# Shaping an antibody against a response regulator

The binder, an antibody Fv, covers a largely nonpolar helical face of a bacterial response regulator, along with neighbouring loops and part of the C-terminal tail. The target sequence comes from a protein with a CheY-like receiver domain and a winged-helix DNA-binding domain.

Target: MEFELLAVLAAGSGEAISRSTLLKKVWGYDGNGDTRLVNVHIQRLRAKVEDDPEKPQIIVTVRGIGYKFVTPSPLSGQTA

Starting binder: VH: DVQLQESGPGLVKPSQSLSLTCTVTGYSITQYQLWNWIRQFPGNKLEWMGYIFVIGYTAYNPSLKSRISITRDTSKNQFFLQLNSVTTEDTATYYCAIMDGAGWYWGQGTLVTVSA VL: DIVLTQSPTIMSVSPGEKVTLTCSASSSVSSNFLYWYQQKPGSSPKVWIYSASKLASGVPARFSGSGSGTSYSLTISSMEAEDAASYFCLQVDVGLWTFGGGTKLELK

Backbone model:
């Protein structure tokens, strides 16, 4: 469950993903889900992957929107 | 710069196993990326096969789940595809690929022909 | 399972014309996880548009993406010779990633 949540965040291209989208993608929920379920699992995930879960560097809250995934980017090879 | 390079046999006989290696340079496969195998059939149709992720967590296309295995060797910075019990319908160009924050990096691809 | 349908399979367009390529999903998909890829013969696919509307690095400004739910589009404001290629849409799900069948865009 937590790794499924992390995989969805990793596939989000560094963009903020809403709690309702996360509910749908990870739990298959189609509308009226309890978004607090997302928050609980984000807390558990931060405890597993962050150096300091109280100061997250990988799984970042975007206030008013949701959560995003931050990792060192391998993008240096992309060209116009 | 990140590079992904597929390697392995270009010809495999029916009923045998297809084994490919993706060698990654310029980036560690221990990073939290989805390390994918994707194939492209004659006629250009693309199929996602599966990925390996952090701590060896895997996800596979349900159509392949009984035959596919994706593994990694972090000491060599490589990840691997095994596809068992192949038929001529498994003839395709096989790519390894990663997702990053803005897109994907793809290897050059390697053609695998399944033929008697 | 979500099916992504791209029609027509081949489209021929004159230089300077506006191009609209479509991708229809059998059920609603999140725009966060809708991608477009460009592929030229002999090359691997390259990400062109991510999150339905955001251009990948180096993509010319004449390209744009739009859509939501079940209907997505890639638009070229003015066709150029270098834009002739195959274009694929992709939706990303945890358990199954689905590509559209592609549209080959040719210069008339």
């Amino acid at each position: 469950m937590e790794f499924e949540l992390l995989a969805v965040l990793a596939a989000g291209s560094g963009e903020a993903i809403s709690r309702s989208t996360l509910l749908k993608k990870v739990w298959g929920y189609d509308g009226n889900g309890d978004t607090r379920l997302v928050n609980v699992h984000i807390q558990r995930l931060r405890a597993k992957v962050e150096d300091d879960p109280e100061k997250p560097q990988i799984i970042v809250t975007v206030r008013g929107i949701g959560y995003k995934f931050v990792t060192p980017s391998p993008l240096s090879g992309q060209t116009a | 710069d990140v590079q992904l390079q597929e390697s392995g046999p270009g010809l495999v006989k029916p009923s045998q196993s297809l084994s490919l290696t993706c060698t990654v340079t310029g980036y560690s496969i221990t990073q939290y990326q989805l390390w994918n195998w994707i194939r492209q059939f004659p006629g250009n149709k693309l199929e996602w096969m599966g990925y390996i992720f952090v701590i060896g967590y895997t996800a596979y296309n349900p159509s392949l789940k009984s035959r596919i295995s994706i593994t990694r060797d972090t000491s060599k910075n490589q990840f691997f595809l095994q596809l068992n019990s192949v038929t001529t319908e498994d003839t395709a160009t096989y790519y390894c690929a990663i997702m990053d924050g803005a897109g994907w990096y793809w290897g050059q691809g390697t053609l695998v022909t399944v033929s008697a | 399972d979500i099916v992504l349908t791209q029609s027509p399979t081949i489209m021929s367009v004159s230089p300077g014309e506006k191009v609209t390529l479509t991708c229809s999903a059998s059920s609603s998909v999140s725009s966060n996880f809708l991608y477009w890829y460009q592929q030229k013969p002999g090359s691997s696919p390259k990400v062109w548009i991510y999150s339905a509307s955001k251009l990948a690095s180096g993509v010319p400004a004449r390209f744009s993406g739009s859509g939501s739910g079940t209907s997505y589009s890639l638009t070229i404001s003015s066709m150029e010779a270098e834009d002739a290629a195959s274009y694929f849409c992709l939706q990303v799900d945890v358990g199954l990633w689905t590509f559209g069948g592609g549209t080959k865009l040719e210069l008339k």

All structures and effects here are computed predictions, not measurements. Residues are numbered sequentially along each chain, and VH or VL marks those of the binder. Each step edits the parent, the best design so far.

## Step 1

With VH tyrosine 32 to phenylalanine, glycine 101 to asparagine and glycine 103 to leucine, predicted binding trails the parent's by far. In the parent, VH Tyr32 in CDR-H1 rests on target Leu6, Val49 and Phe69, while the CDR-H3 glycines contribute little contact. The variant has no reliable pose, and no single edit can be blamed.

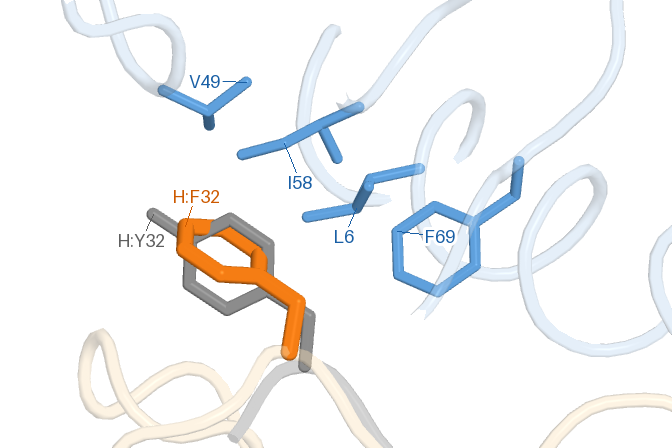
VH tyrosine 32 to phenylalanine near target Leu6, Val49 and Phe69, with the old side chain gray, the new orange and the target blue. Each close-up shows one of several predicted models, with close polar atoms joined by dashes; the discussion ignores those that don't recur across predictions.

## Step 2

After VH phenylalanine 53 to tyrosine, predicted affinity is lower. This CDR-H2 ring lies against target Leu6, Ala7 and Ala10. The variant cannot be placed confidently, but a hydroxyl plausibly suits that nonpolar patch poorly.

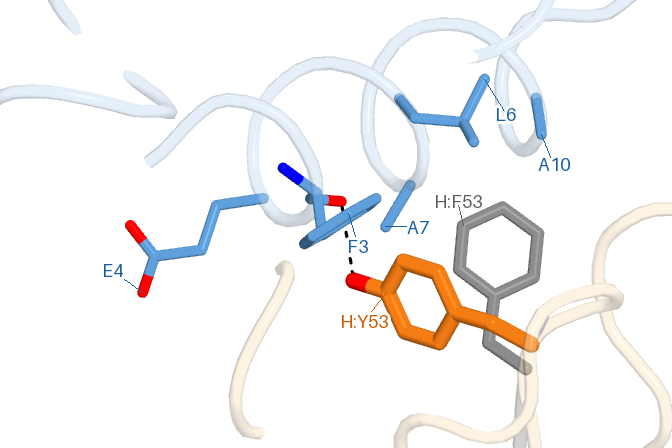
VH phenylalanine 53 to tyrosine beside target Leu6, Ala7 and Ala10.

## Step 3

The computed effect of VL serine 28 to tyrosine and serine 51 to arginine is a large reduction in binding. The serines graze the target, the first at Lys24 and the second at Gly12 and Glu15. Either larger replacement may crowd the interface, though no dependable pose confirms this.

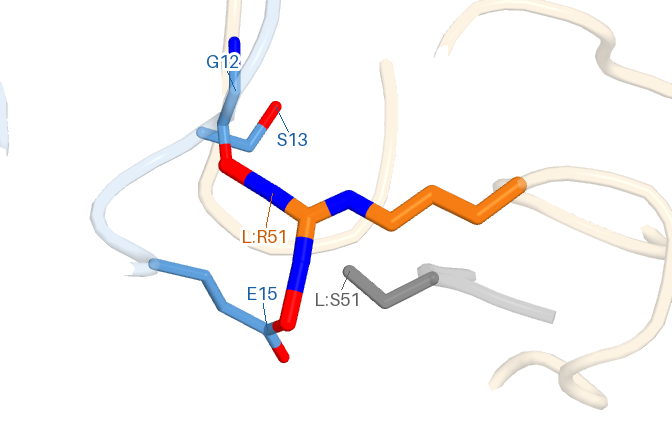
VL serine 51 to arginine near target Gly12, Ser13 and Glu15.

## Step 4

With VH alanine 102 to proline and VL valine 92 to isoleucine, binding is expected to stay level. VH Pro102 only brushes target Ser13, as alanine does. VL Ile92 keeps the backbone hydrogen bond to target Lys25 and reaches Ala11, without evident benefit. The parent stays.

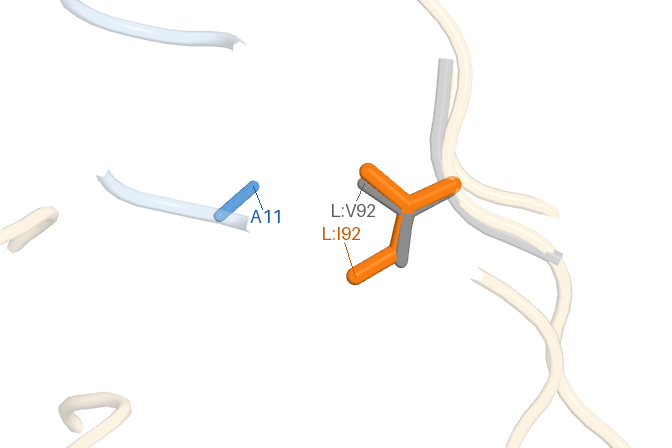
VL valine 92 to isoleucine beside target Ala11.

## Step 5

Should the binder carry VL phenylalanine 33 to isoleucine, its predicted affinity falls sharply. This CDR-L1 ring spans target Val8, Ala11, Gly12, Ile17 and Lys25. Isoleucine yields no trustworthy pose, suggesting that a smaller, branched side chain cannot fill the site.

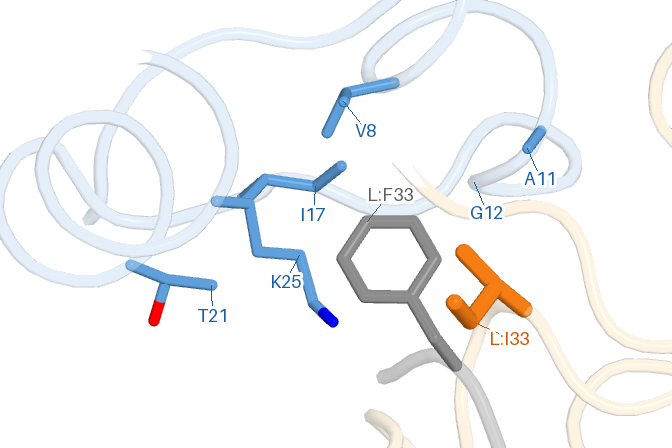
VL phenylalanine 33 to isoleucine among target Val8, Ala11, Ile17 and Lys25.

## Step 6

With VH glycine 101 to aspartate, VH tyrosine 105 to phenylalanine and VL serine 51 to lysine, modelled binding falls far behind the parent's. In the parent, VH Tyr105 touches target Pro74 and Leu75 and hydrogen-bonds to the latter's backbone. Losing its hydroxyl could matter, as could the new charges near the target's Gly12 to Glu15 loop. The uncertain pose leaves this open.

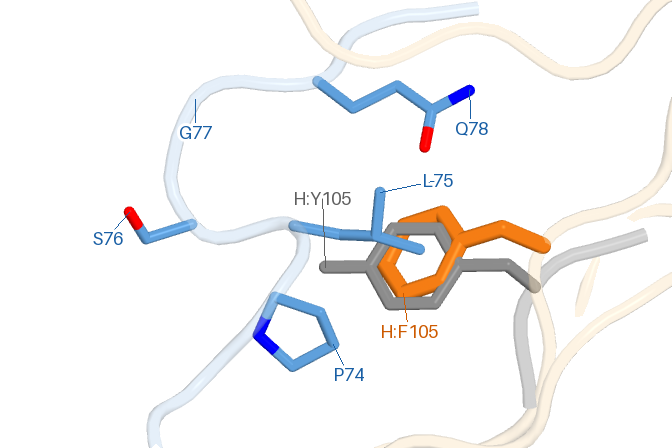
VH tyrosine 105 to phenylalanine near target Pro74 and Leu75.

## Step 7

After VH leucine 34 to proline and tyrosine 105 to histidine, expected affinity is lower. Proline removes a leucine that contacts target Ala7 and Ala11 and may distort the backbone, while histidine offers target Pro74 a smaller, more polar ring. Without a reliable pose, both explanations are tentative.

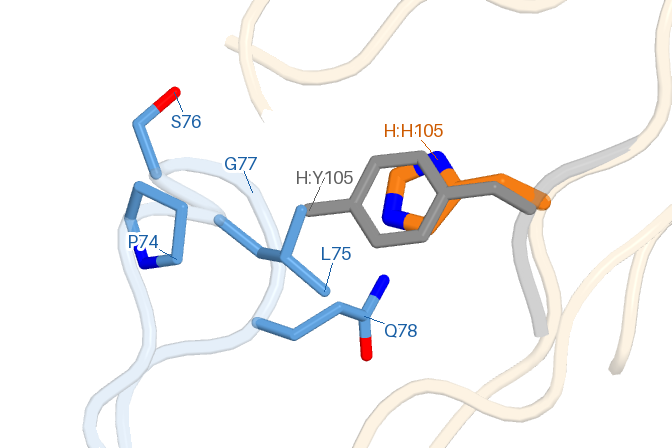
VH tyrosine 105 to histidine near target Pro74 and Leu75.

## Step 8

The predicted effect of VH tyrosine 105 to phenylalanine, VL phenylalanine 33 to isoleucine and VL valine 94 to isoleucine is a large reduction. The parent's VL Val94 contacts target Glu4 and Val8, but the variant's contacts are unresolved. VL Ile33 alone is costly in step 5, so little can be learned about its companions.

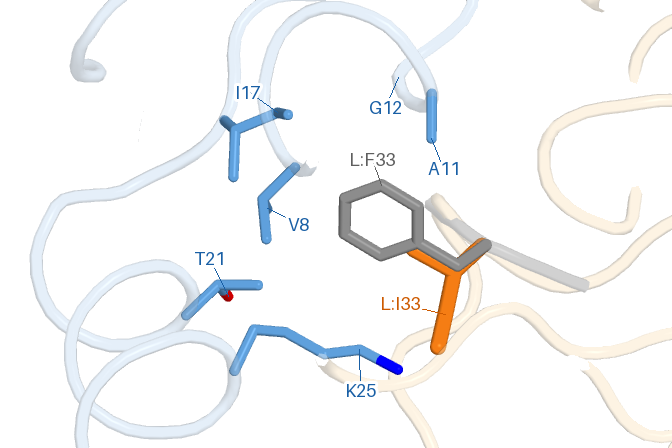
VL phenylalanine 33 to isoleucine, laid onto the parent's pose near target Val8, Ile17 and Lys25.

## Step 9

With VH isoleucine 55 to phenylalanine, binding is expected to increase. Both CDR-H2 side chains lean on target Phe3, and an aromatic ring probably gives it a broader partner. This variant becomes the parent.

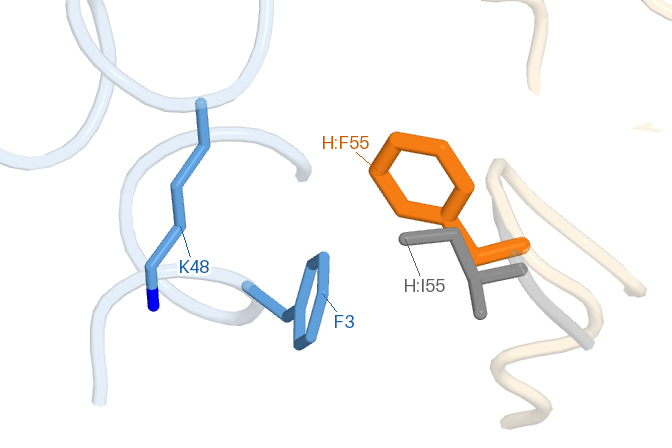
VH isoleucine 55 to phenylalanine beside target Phe3.

## Step 10

Should the binder carry VH tyrosine 27 to asparagine and tyrosine 32 to tryptophan, its predicted affinity rises greatly. Position 27 makes only glancing contact before and after. VH Trp32 retains target Val49, Ile58 and Phe69 and adds Pro72. Elsewhere, VL Asn32 gains target Ile17 and VL Val94 gains Val26, while VH Leu34 loses Ala7. The larger ring may fill its hydrophobic site better, but neither edit is tested alone. Both carry forward.

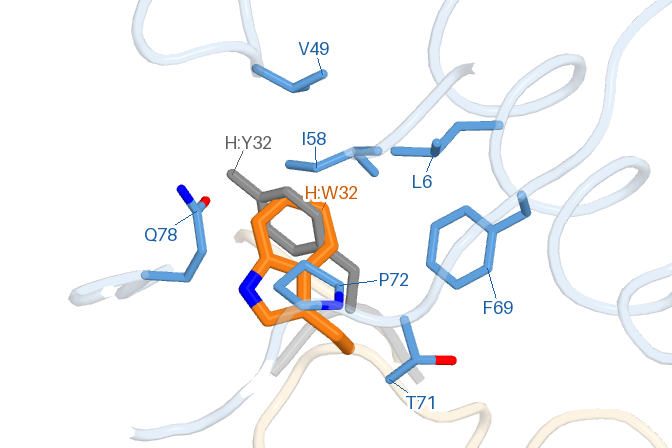
VH tyrosine 32 to tryptophan among target Val49, Ile58, Phe69 and Pro72.

## Step 11

With VH glycine 101 to asparagine, VL asparagine 32 to threonine and VL phenylalanine 33 to tryptophan, predicted binding resembles the parent's. VH Asn101 hydrogen-bonds to target Thr71, and VL Thr32 keeps Ile17. VL Trp33 bonds to the target's Val8 backbone and trades Gly12 for Thr21 and Leu22, while VL Val94 loses Val8. Gains and losses may cancel, and the parent stays.

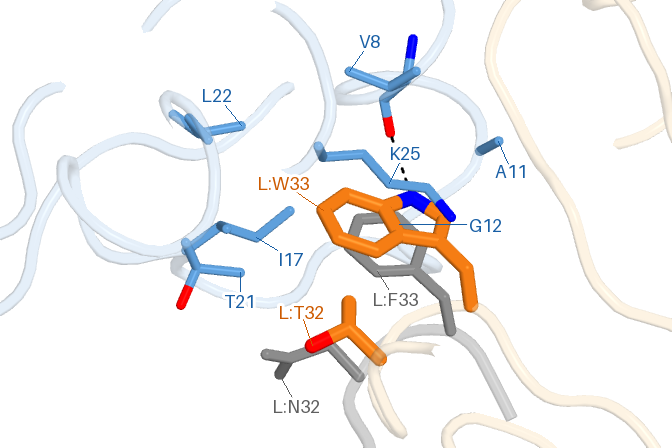
VL phenylalanine 33 to tryptophan and asparagine 32 to threonine near target Val8, Ile17 and Thr21.

## Step 12

After VL lysine 54 to serine, predicted affinity is about the same. The CDR-L2 salt bridge to target Glu15 disappears, so it seems to contribute little, perhaps because water competes for the charges. The edit is not kept.

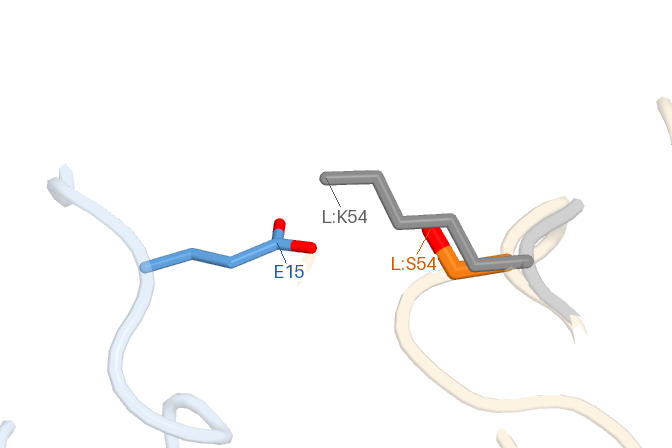
VL lysine 54 to serine beside target Glu15.

## Step 13

The computed effect of VH glycine 101 to proline and VL serine 51 to alanine is weaker binding. VH Pro101 sits closer against target Ser13 and Gly14, but VL Ala51 loses the serine's light contact with Ser13 and Glu15, and VH Leu34 loses Ala10. A stiffer loop or the missing hydroxyl could be responsible.

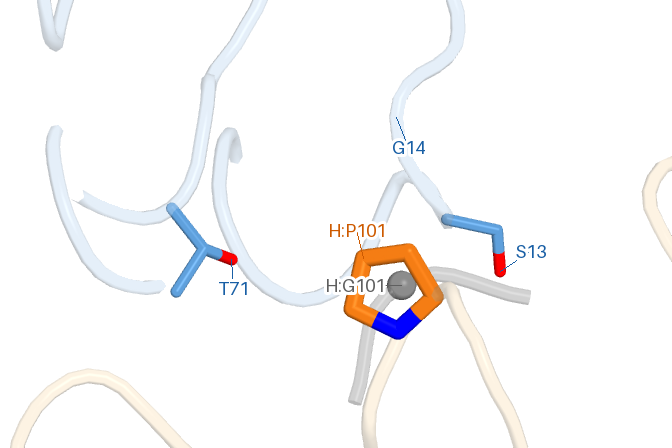
VH glycine 101 to proline near target Ser13 and Gly14.

## Step 14

With VH threonine 30 to methionine, binding is expected to decrease. The CDR-H1 threonine rests on target Pro74, whereas the longer, flexible methionine finds no stable partner. VL Val94 also loses target Val26.

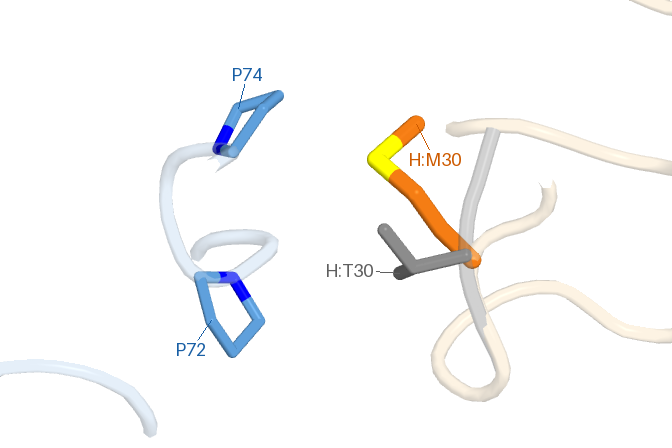
VH threonine 30 to methionine near target Pro72 and Pro74.

## Step 15

Should the binder carry VH glycine 103 to glutamate, VL phenylalanine 33 to tyrosine and VL tyrosine 35 to tryptophan, its predicted affinity rises. VL Tyr33 keeps the ring's contacts, adds target Thr21 and hydrogen-bonds to the Val8 backbone. VL Trp35 exchanges hydrogen bonds with target Ala11 and Ser13 for packing against Ser13. VH Glu103, like the glycine, has no steady contact, though VH Asp100 gains a bond to target Thr71. The credit cannot be divided, and all three edits carry forward.

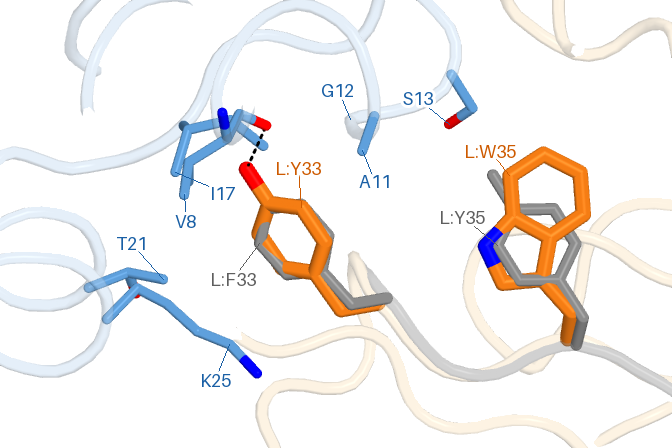
VL phenylalanine 33 to tyrosine and tyrosine 35 to tryptophan near target Val8, Ser13 and Thr21.

## Step 16

With VH valine 54 to glycine, predicted binding trails the parent's. The valine only grazes target Leu6, yet removing it costs contacts elsewhere: VH Leu34 with target Ala11, VH Asp100 with Thr71 and VL Ser51 with Glu15. New contacts with target Ser73 and Leu75 do not compensate. Valine may help hold CDR-H2 in shape.

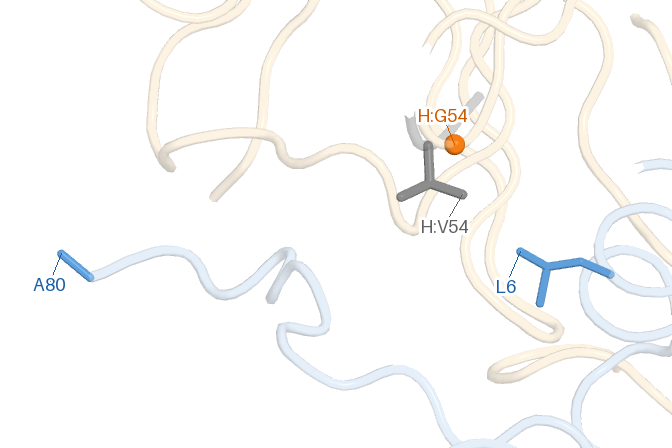
VH valine 54 to glycine near target Leu6.

## Step 17

After VL serine 51 to threonine, glutamine 91 to tryptophan and aspartate 93 to tyrosine, predicted affinity is much lower. VL Thr51 loses the hydrogen bonds to target Ser13 and Glu15, and VL Trp91 finds no lasting contact. VL Tyr93 replaces a salt bridge to target Lys25 with packing. The lost polar pairings plausibly outweigh a new contact between VH Tyr57 and target Glu4.

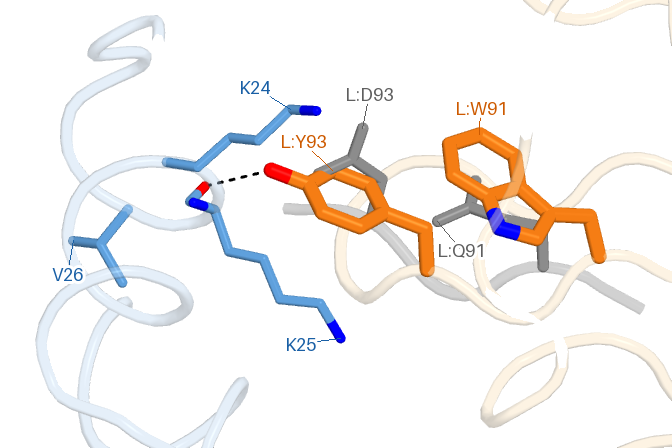
VL aspartate 93 to tyrosine and glutamine 91 to tryptophan near target Lys25.

## What this target wants

The best design comes from step 15 and is predicted to bind far better than the start. It carries VH Asn27, Trp32, Phe55 and Glu103 with VL Tyr33 and Trp35.

Final binder: VH: DVQLQESGPGLVKPSQSLSLTCTVTGNSITQWQLWNWIRQFPGNKLEWMGYIFVFGYTAYNPSLKSRISITRDTSKNQFFLQLNSVTTEDTATYYCAIMDGAEWYWGQGTLVTVSA VL: DIVLTQSPTIMSVSPGEKVTLTCSASSSVSSNYLWWYQQKPGSSPKVWIYSASKLASGVPARFSGSGSGTSYSLTISSMEAEDAASYFCLQVDVGLWTFGGGTKLELK

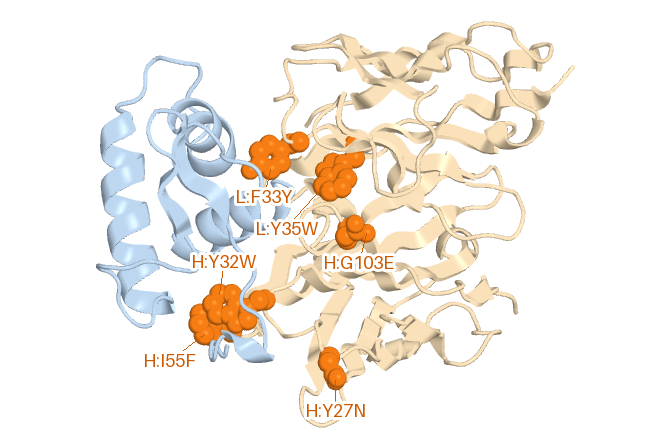
The final complex, with the target pale blue, the binder pale orange and side chains that differ from the start as orange spheres.

The predictions favor aromatic side chains on the target's nonpolar patches. VH Phe55 meets target Phe3, VH Phe53 covers Leu6, Ala7 and Ala10, and VH Trp32 sits among Val49, Ile58, Phe69 and Pro72. VL position 33 suits a ring spanning target Val8, Ile17 and Lys25, with tyrosine in the best design.

Around these anchors, the predictions favor keeping VH Thr30 against target Pro74 and valine at VH position 54. With less certainty, they favor VL Ser51 beside target Ser13 and Glu15, and VL Asp93 opposite Lys25. The salt bridge from VL Lys54 appears dispensable.

The edits most clearly disfavored are isoleucine at VL position 33 and, in VH, tyrosine at 53, methionine at 30 and glycine at 54.